The binder covered a largely hydrophobic surface of a DUF6933 domain-containing protein from Lactiplantibacillus, where leucines and aromatic side chains from helices and loops lay alongside a few charged residues.

Target sequence: MYLDIATKAKSLFKNFPKVSDPETAAQTAVVNPLFSWHISTIQKNKFIVFNNDGCSLHVVIKSSTEQAQVGADFWAMLEQLWLQWSLDRQLFEQYRTKAKPFVVIQNMNRTVAKILSKTIRDHELNAKKTKPDDASLLRLSSLLTDDLQPQNGGW

Starting minibinder, 67 residues: PGLTEILRRIGEGDPRVEELLRMLKEYLKKPINRVIFDFVNNIYMFEAEEEETIRRIRALRRWARRL

Modelled complex:
């Protein structure tokens, strides 16, 4: 899974593996955006926000500097969204298996990065009121996902 | 039937495709459900092994975009 990290979020991802050839990885992400995500933070690194490159799907988790914790929290939140949407668990496991490992790429898609920045600005007040518990983060993730932008390549 | 079952049946060539498409059209009226559909349908297209299944899933994506 390719991670395209916003400048303000880079400090949280220092220890993540990086691609050896960023240009080739960026081209791969354009061809198959299903496994590519743009990442930023909200509320001064209180939360990490993941935005899928192929659609408007957002995942919001509590910030951590530990790679294993970020990964575990991402998959737990995506699974909660999956269950909330009554989707097949087998399909979730197929996606998770294909998506590993997490690898950092450079910011190559300015359109998704700009959309994510706008979405974060528009929801700063909701994020300020959000507690770092699973139910609150699930609601924030759903709220950001419902902020549909036509440029995300889904619809 | 849920979204994943509807998509699986359409990809497999279920003869009741018109009924399945009506259910899917109703599901897609909500913006968040369009996001969910695009994500899930792309997973099915990535996982599909048979050319006919891939063609049906690809056609379904085109159909949904015209709604």
């Amino acid at each position: 899974m390719y991670l395209d990290i916003a400048t303000k979020a880079k400090s949280l991802f220092k220890n993540f593996p990086k691609v050896s050839d960023p240009e080739t990885a960026a081209q791969t992400a354009v061809v198959n955006p299903l496994f590519s995500w743009h990442i930023s933070t909200i509320q001064k690194n209180k939360f990490i926000v993941f935005n899928n490159d192929g659609c408007s799907l957002h995942v919001v988790i509590k910030s951590s500097t530990e790679q294993a914790q970020v990964g575990a929290d991402f998959w737990a939140m995506l699974e909660q969204l999956w269950l909330q949407w009554s989707l097949d668990r087998q399909l979730f496991e197929q996606y998770r298996t294909k998506a590993k490992p997490f690898v950092v790429i450079q910011n190559m898609n300015r359109t998704v990065a700009k959309i994510l920045s706008k979405t974060i600005r528009d929801h700063e007040l909701n994020a300020k009121k959000t507690k770092p518990d699973d139910a609150s983060l699930l609601r924030l993730s759903s709220l950001l996902t419902d902020d549909l932008q036509p440029q995300n390549g889904g619809w | 039937p849920g979204l994943t079952e509807i998509l699986r049946r359409i990809g497999e060539g279920d003869p009741r495709v018109e009924e399945l498409l009506r259910m899917l059209k109703e599901y897609l009226k909500k913006p968040i459900n369009r996001v969910i559909f695009d994500f899930v349908n792309n997973i099915y297209m990535f996982e599909a092994e048979e050319e006919e299944t891939i063609r049906r899933i690809r056609a379904l994506r085109r159909w949904a975009r015209r709604l």

Binder helix 3 supplied most of the starting interface, running from target D146 and L148, past C55, L57 and W82, to F35 and K98. Helix 1 touched target L87 and D88, and helix 4 reached target W155. All structures and effects described here, whether gains, losses or no change, were computed rather than measured. Each step mutated the template, meaning the best design up to that point.

## Step 1: Three sites on helix 3

R34L, V40F and I43F together underperformed the starting design in silico by a wide margin. Binder R34 had made a backbone hydrogen bond to target W155, while V40 and I43 had both rested on target L91. The variant could not be placed reliably, so crowding by the two new rings was only a possible explanation.

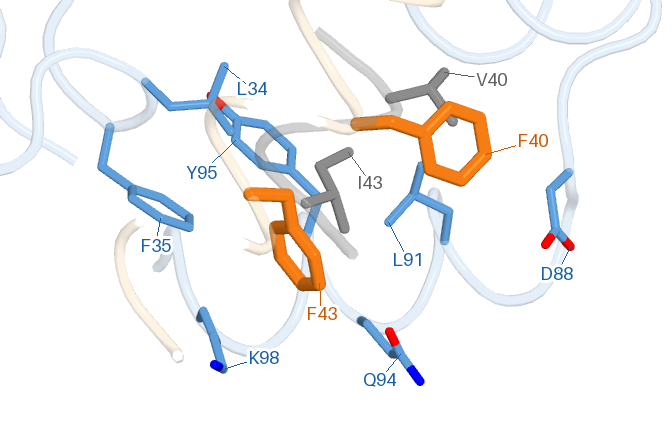
I43F and V40F near target L34, L91 and Y95, with old side chains in gray, new ones in orange and target residues in blue. Only one of the repeated predictions is pictured each time, with dashes for its possible hydrogen bonds; some don't hold up in repeat predictions, and the text doesn't count them.

## Step 2: Position 44

Y44M was favored by the calculation and entered the template. The methionine lay against target L91, as the tyrosine had. That leucine gained binder T4 as a partner and lost V40 and I43, while binder F39 reached target W37. A flexible side chain may have let the helix settle better than a rigid ring did.

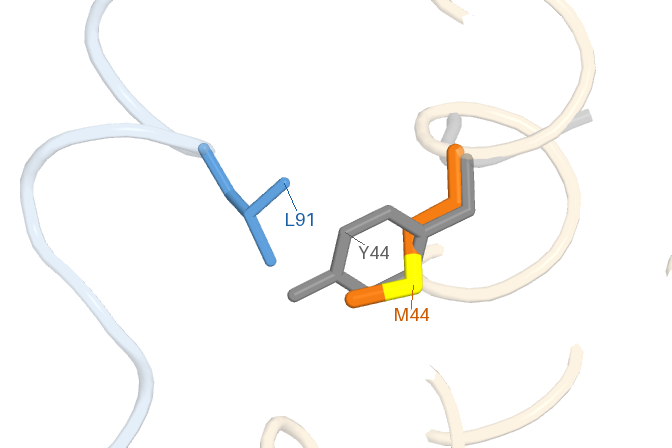
Y44M beside target L91.

## Step 3: Positions 32, 38 and 42

Predicted binding was far weaker with I32S, D38E and N42I, and no dependable complex emerged. In the template, I32 had touched target W85, T145 and D146, with binder D38 on target W155 and binder N42 on target L34. Serine would offer much less nonpolar surface than isoleucine, but its share of the loss was not isolated.

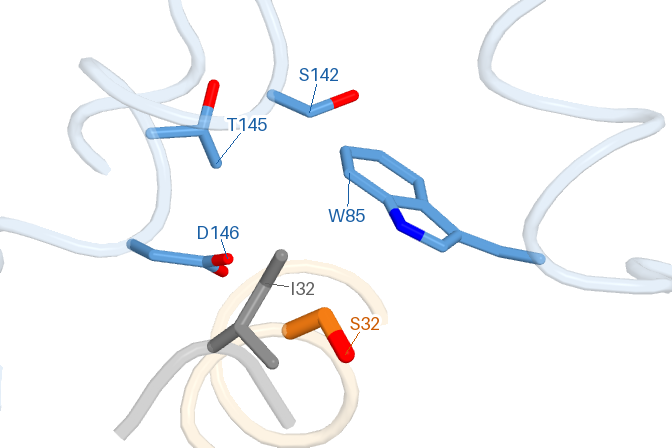
I32S among target W85, S142, T145 and D146.

## Step 4: Positions 31, 37 and 44

The combination of P31R, F37Y and M44R was computed to be highly unfavorable. The original residues had met target L148, W155 and L91, respectively. Placing charged arginines against two leucines may have been costly, although the variant's binding mode was too uncertain to tell.

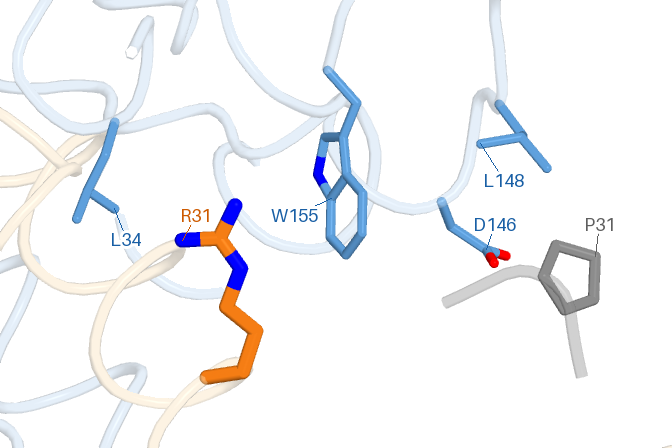
P31R near target D146 and L148, with the variant overlaid on the template's pose.

## Step 5: Helices 1, 3 and 4

For T4Y, D38V and R61M, the predicted effect was strongly negative. Binder T4 had contacted target D88 and L91, and binder D38 had contacted target W155, whereas R61 had no consistent partner. Without a trustworthy model of the new complex, the cause remained open.

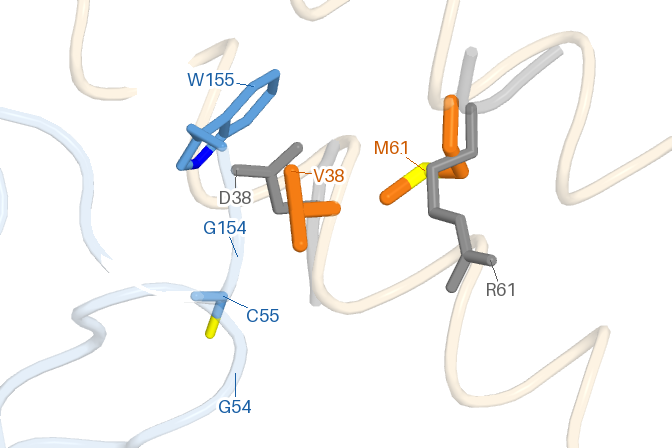
D38V and R61M near target G54, C55 and W155.

## Step 6: Position 38

D38S outperformed the template in silico and was carried forward. The aspartate had leaned on target W155, while the serine only grazed target G54, C55 and W155. Binder I32 also picked up target S142. The gain plausibly came from removing a charge that had no positive partner on this patch.

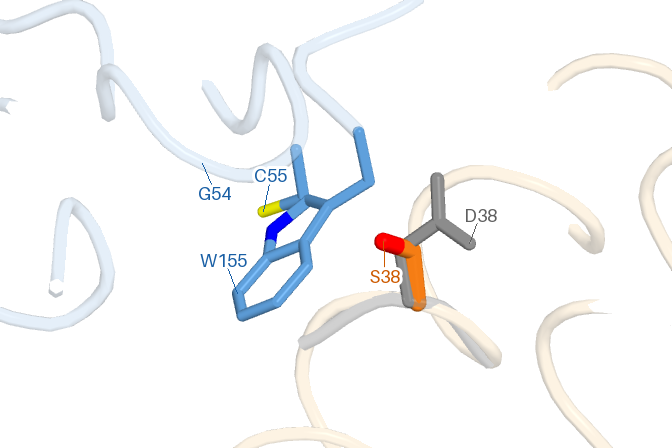
D38S beside target G54, C55 and W155.

## Step 7: Position 41

The calculation disfavored N41Y. Neither side chain made lasting contact with the target. Target L91 exchanged binder T4 for V40 and I43, a rearrangement that did not clearly explain the result.

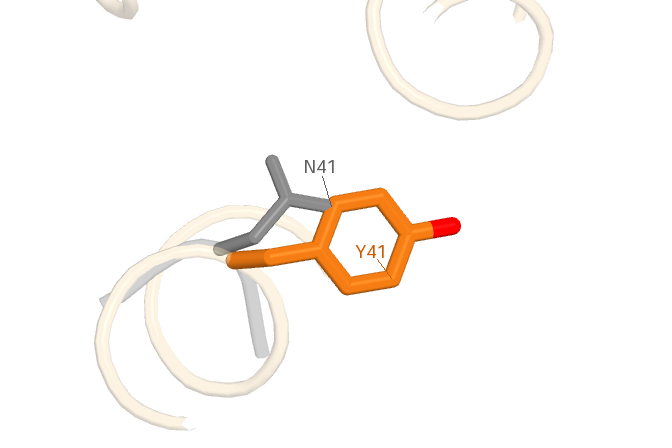
N41Y, with no target residue near enough to be drawn.

## Step 8: Position 47

With E47L, predicted binding was weaker. The leucine kept the glutamate's contact with target Q94 and added target K98. Farther away, binder T4 lost a hydrogen bond to the backbone of target D88 and ceded target L91 to binder I43. Those losses, or the removal of an acid near a lysine, may have outweighed the added packing.

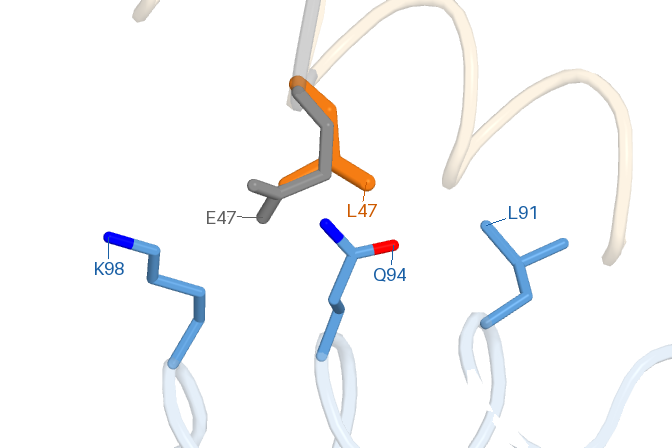
E47L near target L91, Q94 and K98.

## Step 9: Position 46

F46D had a large negative predicted effect. The ring had covered target L34, F35 and K98, whereas the aspartate made only a salt bridge with K98, and binder helix 1 lost contacts too. A surface ion pair, competing with water, was apparently a poor substitute for hydrophobic packing.

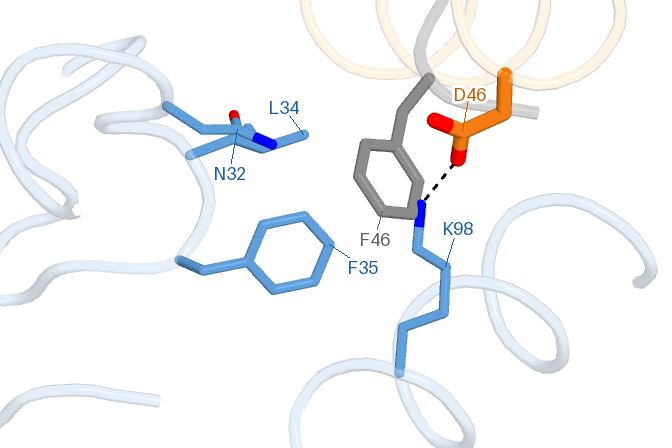
F46D with target N32, L34, F35 and K98.

## Step 10: Positions 35, 39 and 65

V35W, F39V and R65V were heavily disfavored by the calculation, which found no convincing arrangement of the two chains. Binder V35 and F39 had shared target C55 and L57, with F39 also reaching target W82 and Y95, while binder R65 had touched target W155. Moving the bulk one helical turn probably overfilled one site and emptied the other.

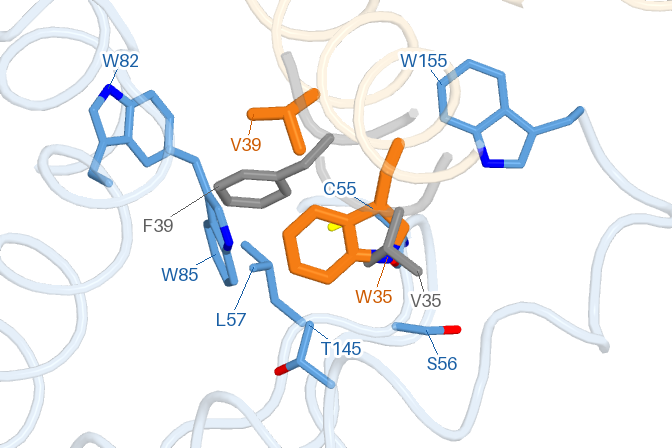
V35W and F39V among target C55, L57, W82 and T145.

## Step 11: Positions 41, 47 and 57

Together, N41Y, E47L and I57Y were computed to be favorable, and all three joined the template. Binder Y41 now lay against target W155, and binder L47 added target K98 to its contact with Q94. Binder Y57, like the isoleucine before it, had no steady target partner.

N41Y and E47L had each been disfavored alone on the same template, so the effects appeared to depend on context. Y57 might have helped to position Y41 from within the binder, but I57Y was never tried alone.

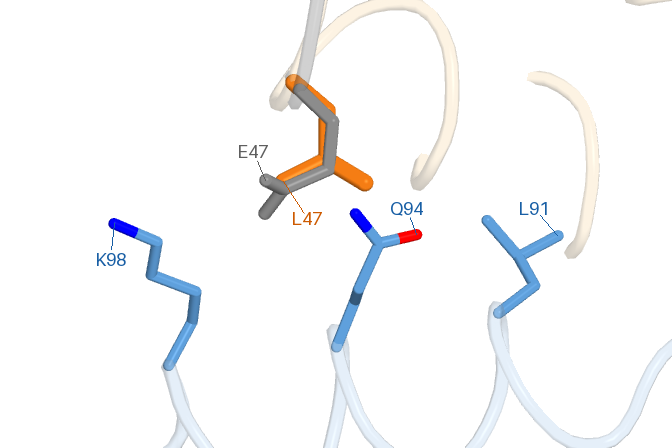
E47L in the triple variant, near target L91, Q94 and K98.

## Step 12: Positions 39, 46 and 61

The variant with F39K, F46M and R61M greatly underperformed in silico. Binder F39 had filled a pocket that included target W37, L57, W82 and Y95. The lysine instead met target W85 and hydrogen-bonded to the backbone of T145, and the whole binder shifted. Its M46 lay on target P33, L34 and G54, leaving F35 and K98, while its M61 stayed on target W155. The cost of burying a charge likely contributed.

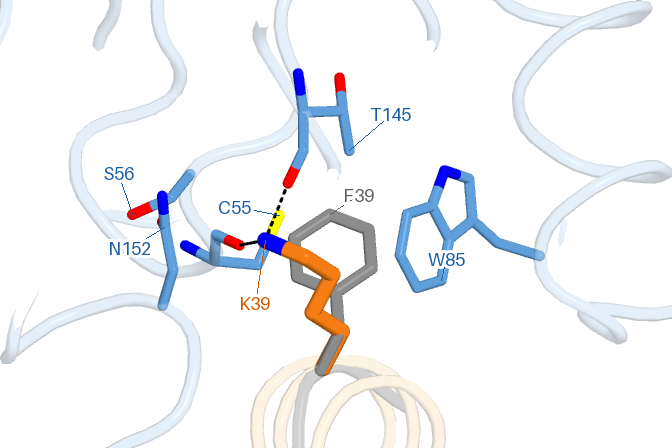
F39K near target C55, W85 and T145, with the old binder overlaid on the new pose.

## Step 13: Position 31

P31V left predicted binding about the same, so the template kept proline. The valine preserved the contact with target L148 and added target D146, suggesting that extra packing at this end of the helix mattered little.

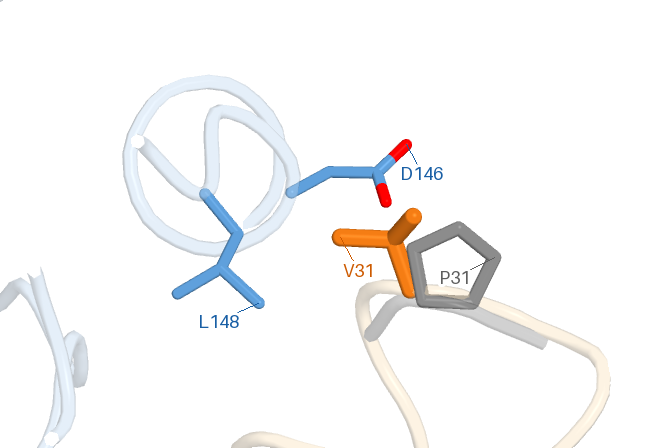
P31V beside target D146 and L148.

## Step 14: Position 40

On its own, V40F made predicted binding much weaker. The valine had touched just target L87, and the ring extended to W82 and L91 as well. However, binder F39, I43 and L47 lost target W37, L91 and Q94, respectively, as though the larger side chain had wedged its neighbors away.

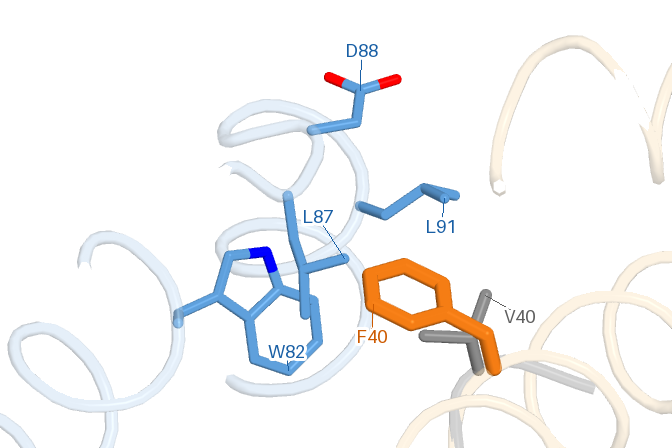
V40F among target W82, L87 and L91.

## Step 15: Positions 36, 37 and 43

The calculation strongly disfavored I36V, F37L and I43F. The first two kept their target partners, W85 and L87 for binder V36 and W155 for binder L37. The ring at 43 left target W82 and reached F35 and Q94, while binder F39 lost target W37 and N52. It may have been too large for the isoleucine's site, though the two smaller side chains could also have cost packing.

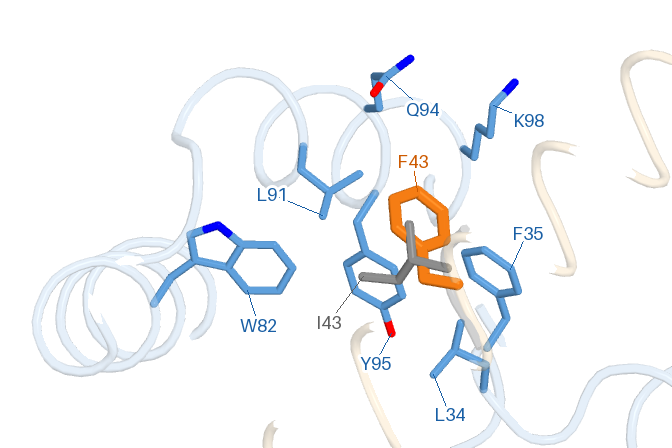
I43F with target F35, W82, Q94 and Y95.

## Step 16: Position 38 again

The predicted effect of S38N was roughly neutral, and serine stayed. The asparagine remained against target W155 and added a hydrogen bond to it, perhaps merely replacing one otherwise made with water.

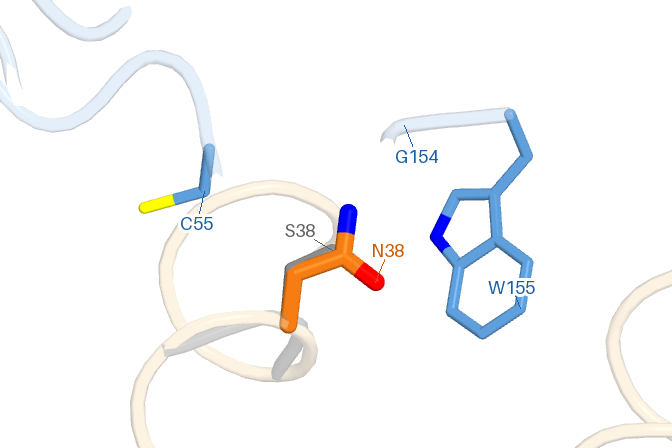
S38N near target C55, G154 and W155.

## Step 17: Positions 35, 61 and 64

V35F, R61V and A64E were computed to be very unfavorable. The ring at 35 gave up the valine's contacts with target C55, L57 and T145, keeping S56 and turning toward L148 and Q151, which suggested a lack of room. Binder I32 lost its backbone hydrogen bond to target D146, and both helix 4 positions let go of target W155.

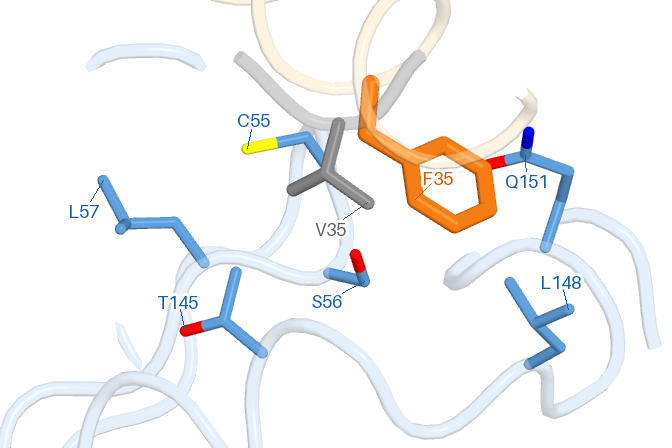
V35F among target C55, L57, T145, L148 and Q151.

## Step 18: Position 4

T4K performed on a par with the template in silico and was not adopted. Like the threonine, the lysine touched target D88, and it added a salt bridge there and a contact with target L91. Meanwhile binder A64 lost target W155. The new charge pair seemed to bring no net benefit.

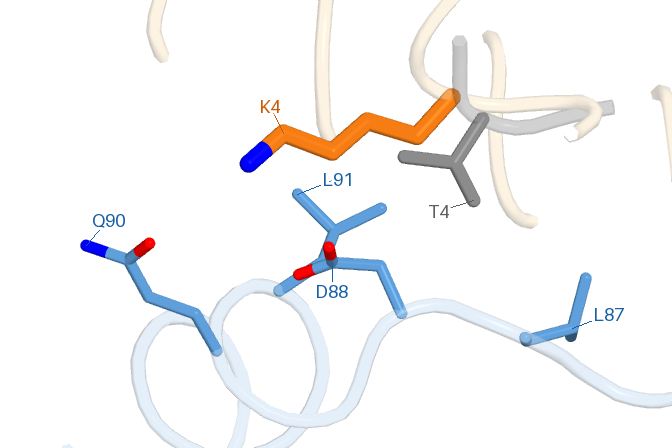
T4K near target L87, D88 and L91.

## Step 19: Positions 37, 41 and 43

Predicted binding fell sharply with F37L, Y41F and I43Y. Binder positions 37 and 41 both remained on target W155. The tyrosine at 43 hydrogen-bonded to the backbone of target Q94 and Y95 but abandoned L34 and W82. As in step 15, binder F39 lost target W37 and N52, which cast suspicion on a ring at 43, although both variants also carried F37L.

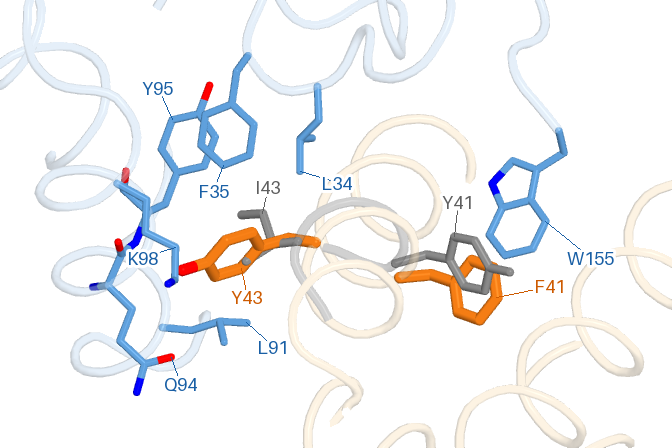
I43Y and Y41F with target L34, Q94, Y95 and W155.

## The resulting design

The best design was the template from step 11. It carried D38S, N41Y, Y44M, E47L and I57Y, and it far outperformed the starting design in silico.

Final sequence: PGLTEILRRIGEGDPRVEELLRMLKEYLKKPINRVIFSFVYNIMMFLAEEEETIRRYRALRRWARRL

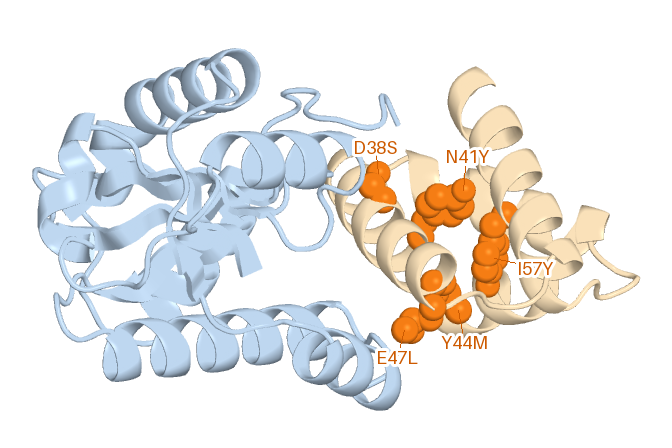
The whole final complex, with the target in pale blue, the binder in pale orange and the side chains that differ from the start as orange spheres.

## What the predictions favored

The predictions favored a hydrophobic face on binder helix 3, with each side chain sized to its site. Phenylalanine suited position 39, in the pocket around target W37, L57, W82 and Y95, and position 46, over target L34 and F35. Compact, branched side chains suited binder positions 32, 35, 36, 40 and 43. Of all these, only 40 and 46 were tested singly, so the rest were inferred from contacts and combined mutations.

Around that core, the calculation preferred methionine to tyrosine at 44, against target L91, and a small, uncharged polar residue at 38, beside target W155. Binder Y41 and L47 were favored only as a set with Y57, while positions 4 and 31 tolerated the single mutations tried.

The changes to avoid, by these predictions, were charges in place of the two core phenylalanines and aromatic rings at 40, and probably also at 35 and 43. Added salt bridges and hydrogen bonds brought no clear predicted gain, and did not make up for disturbed hydrophobic packing.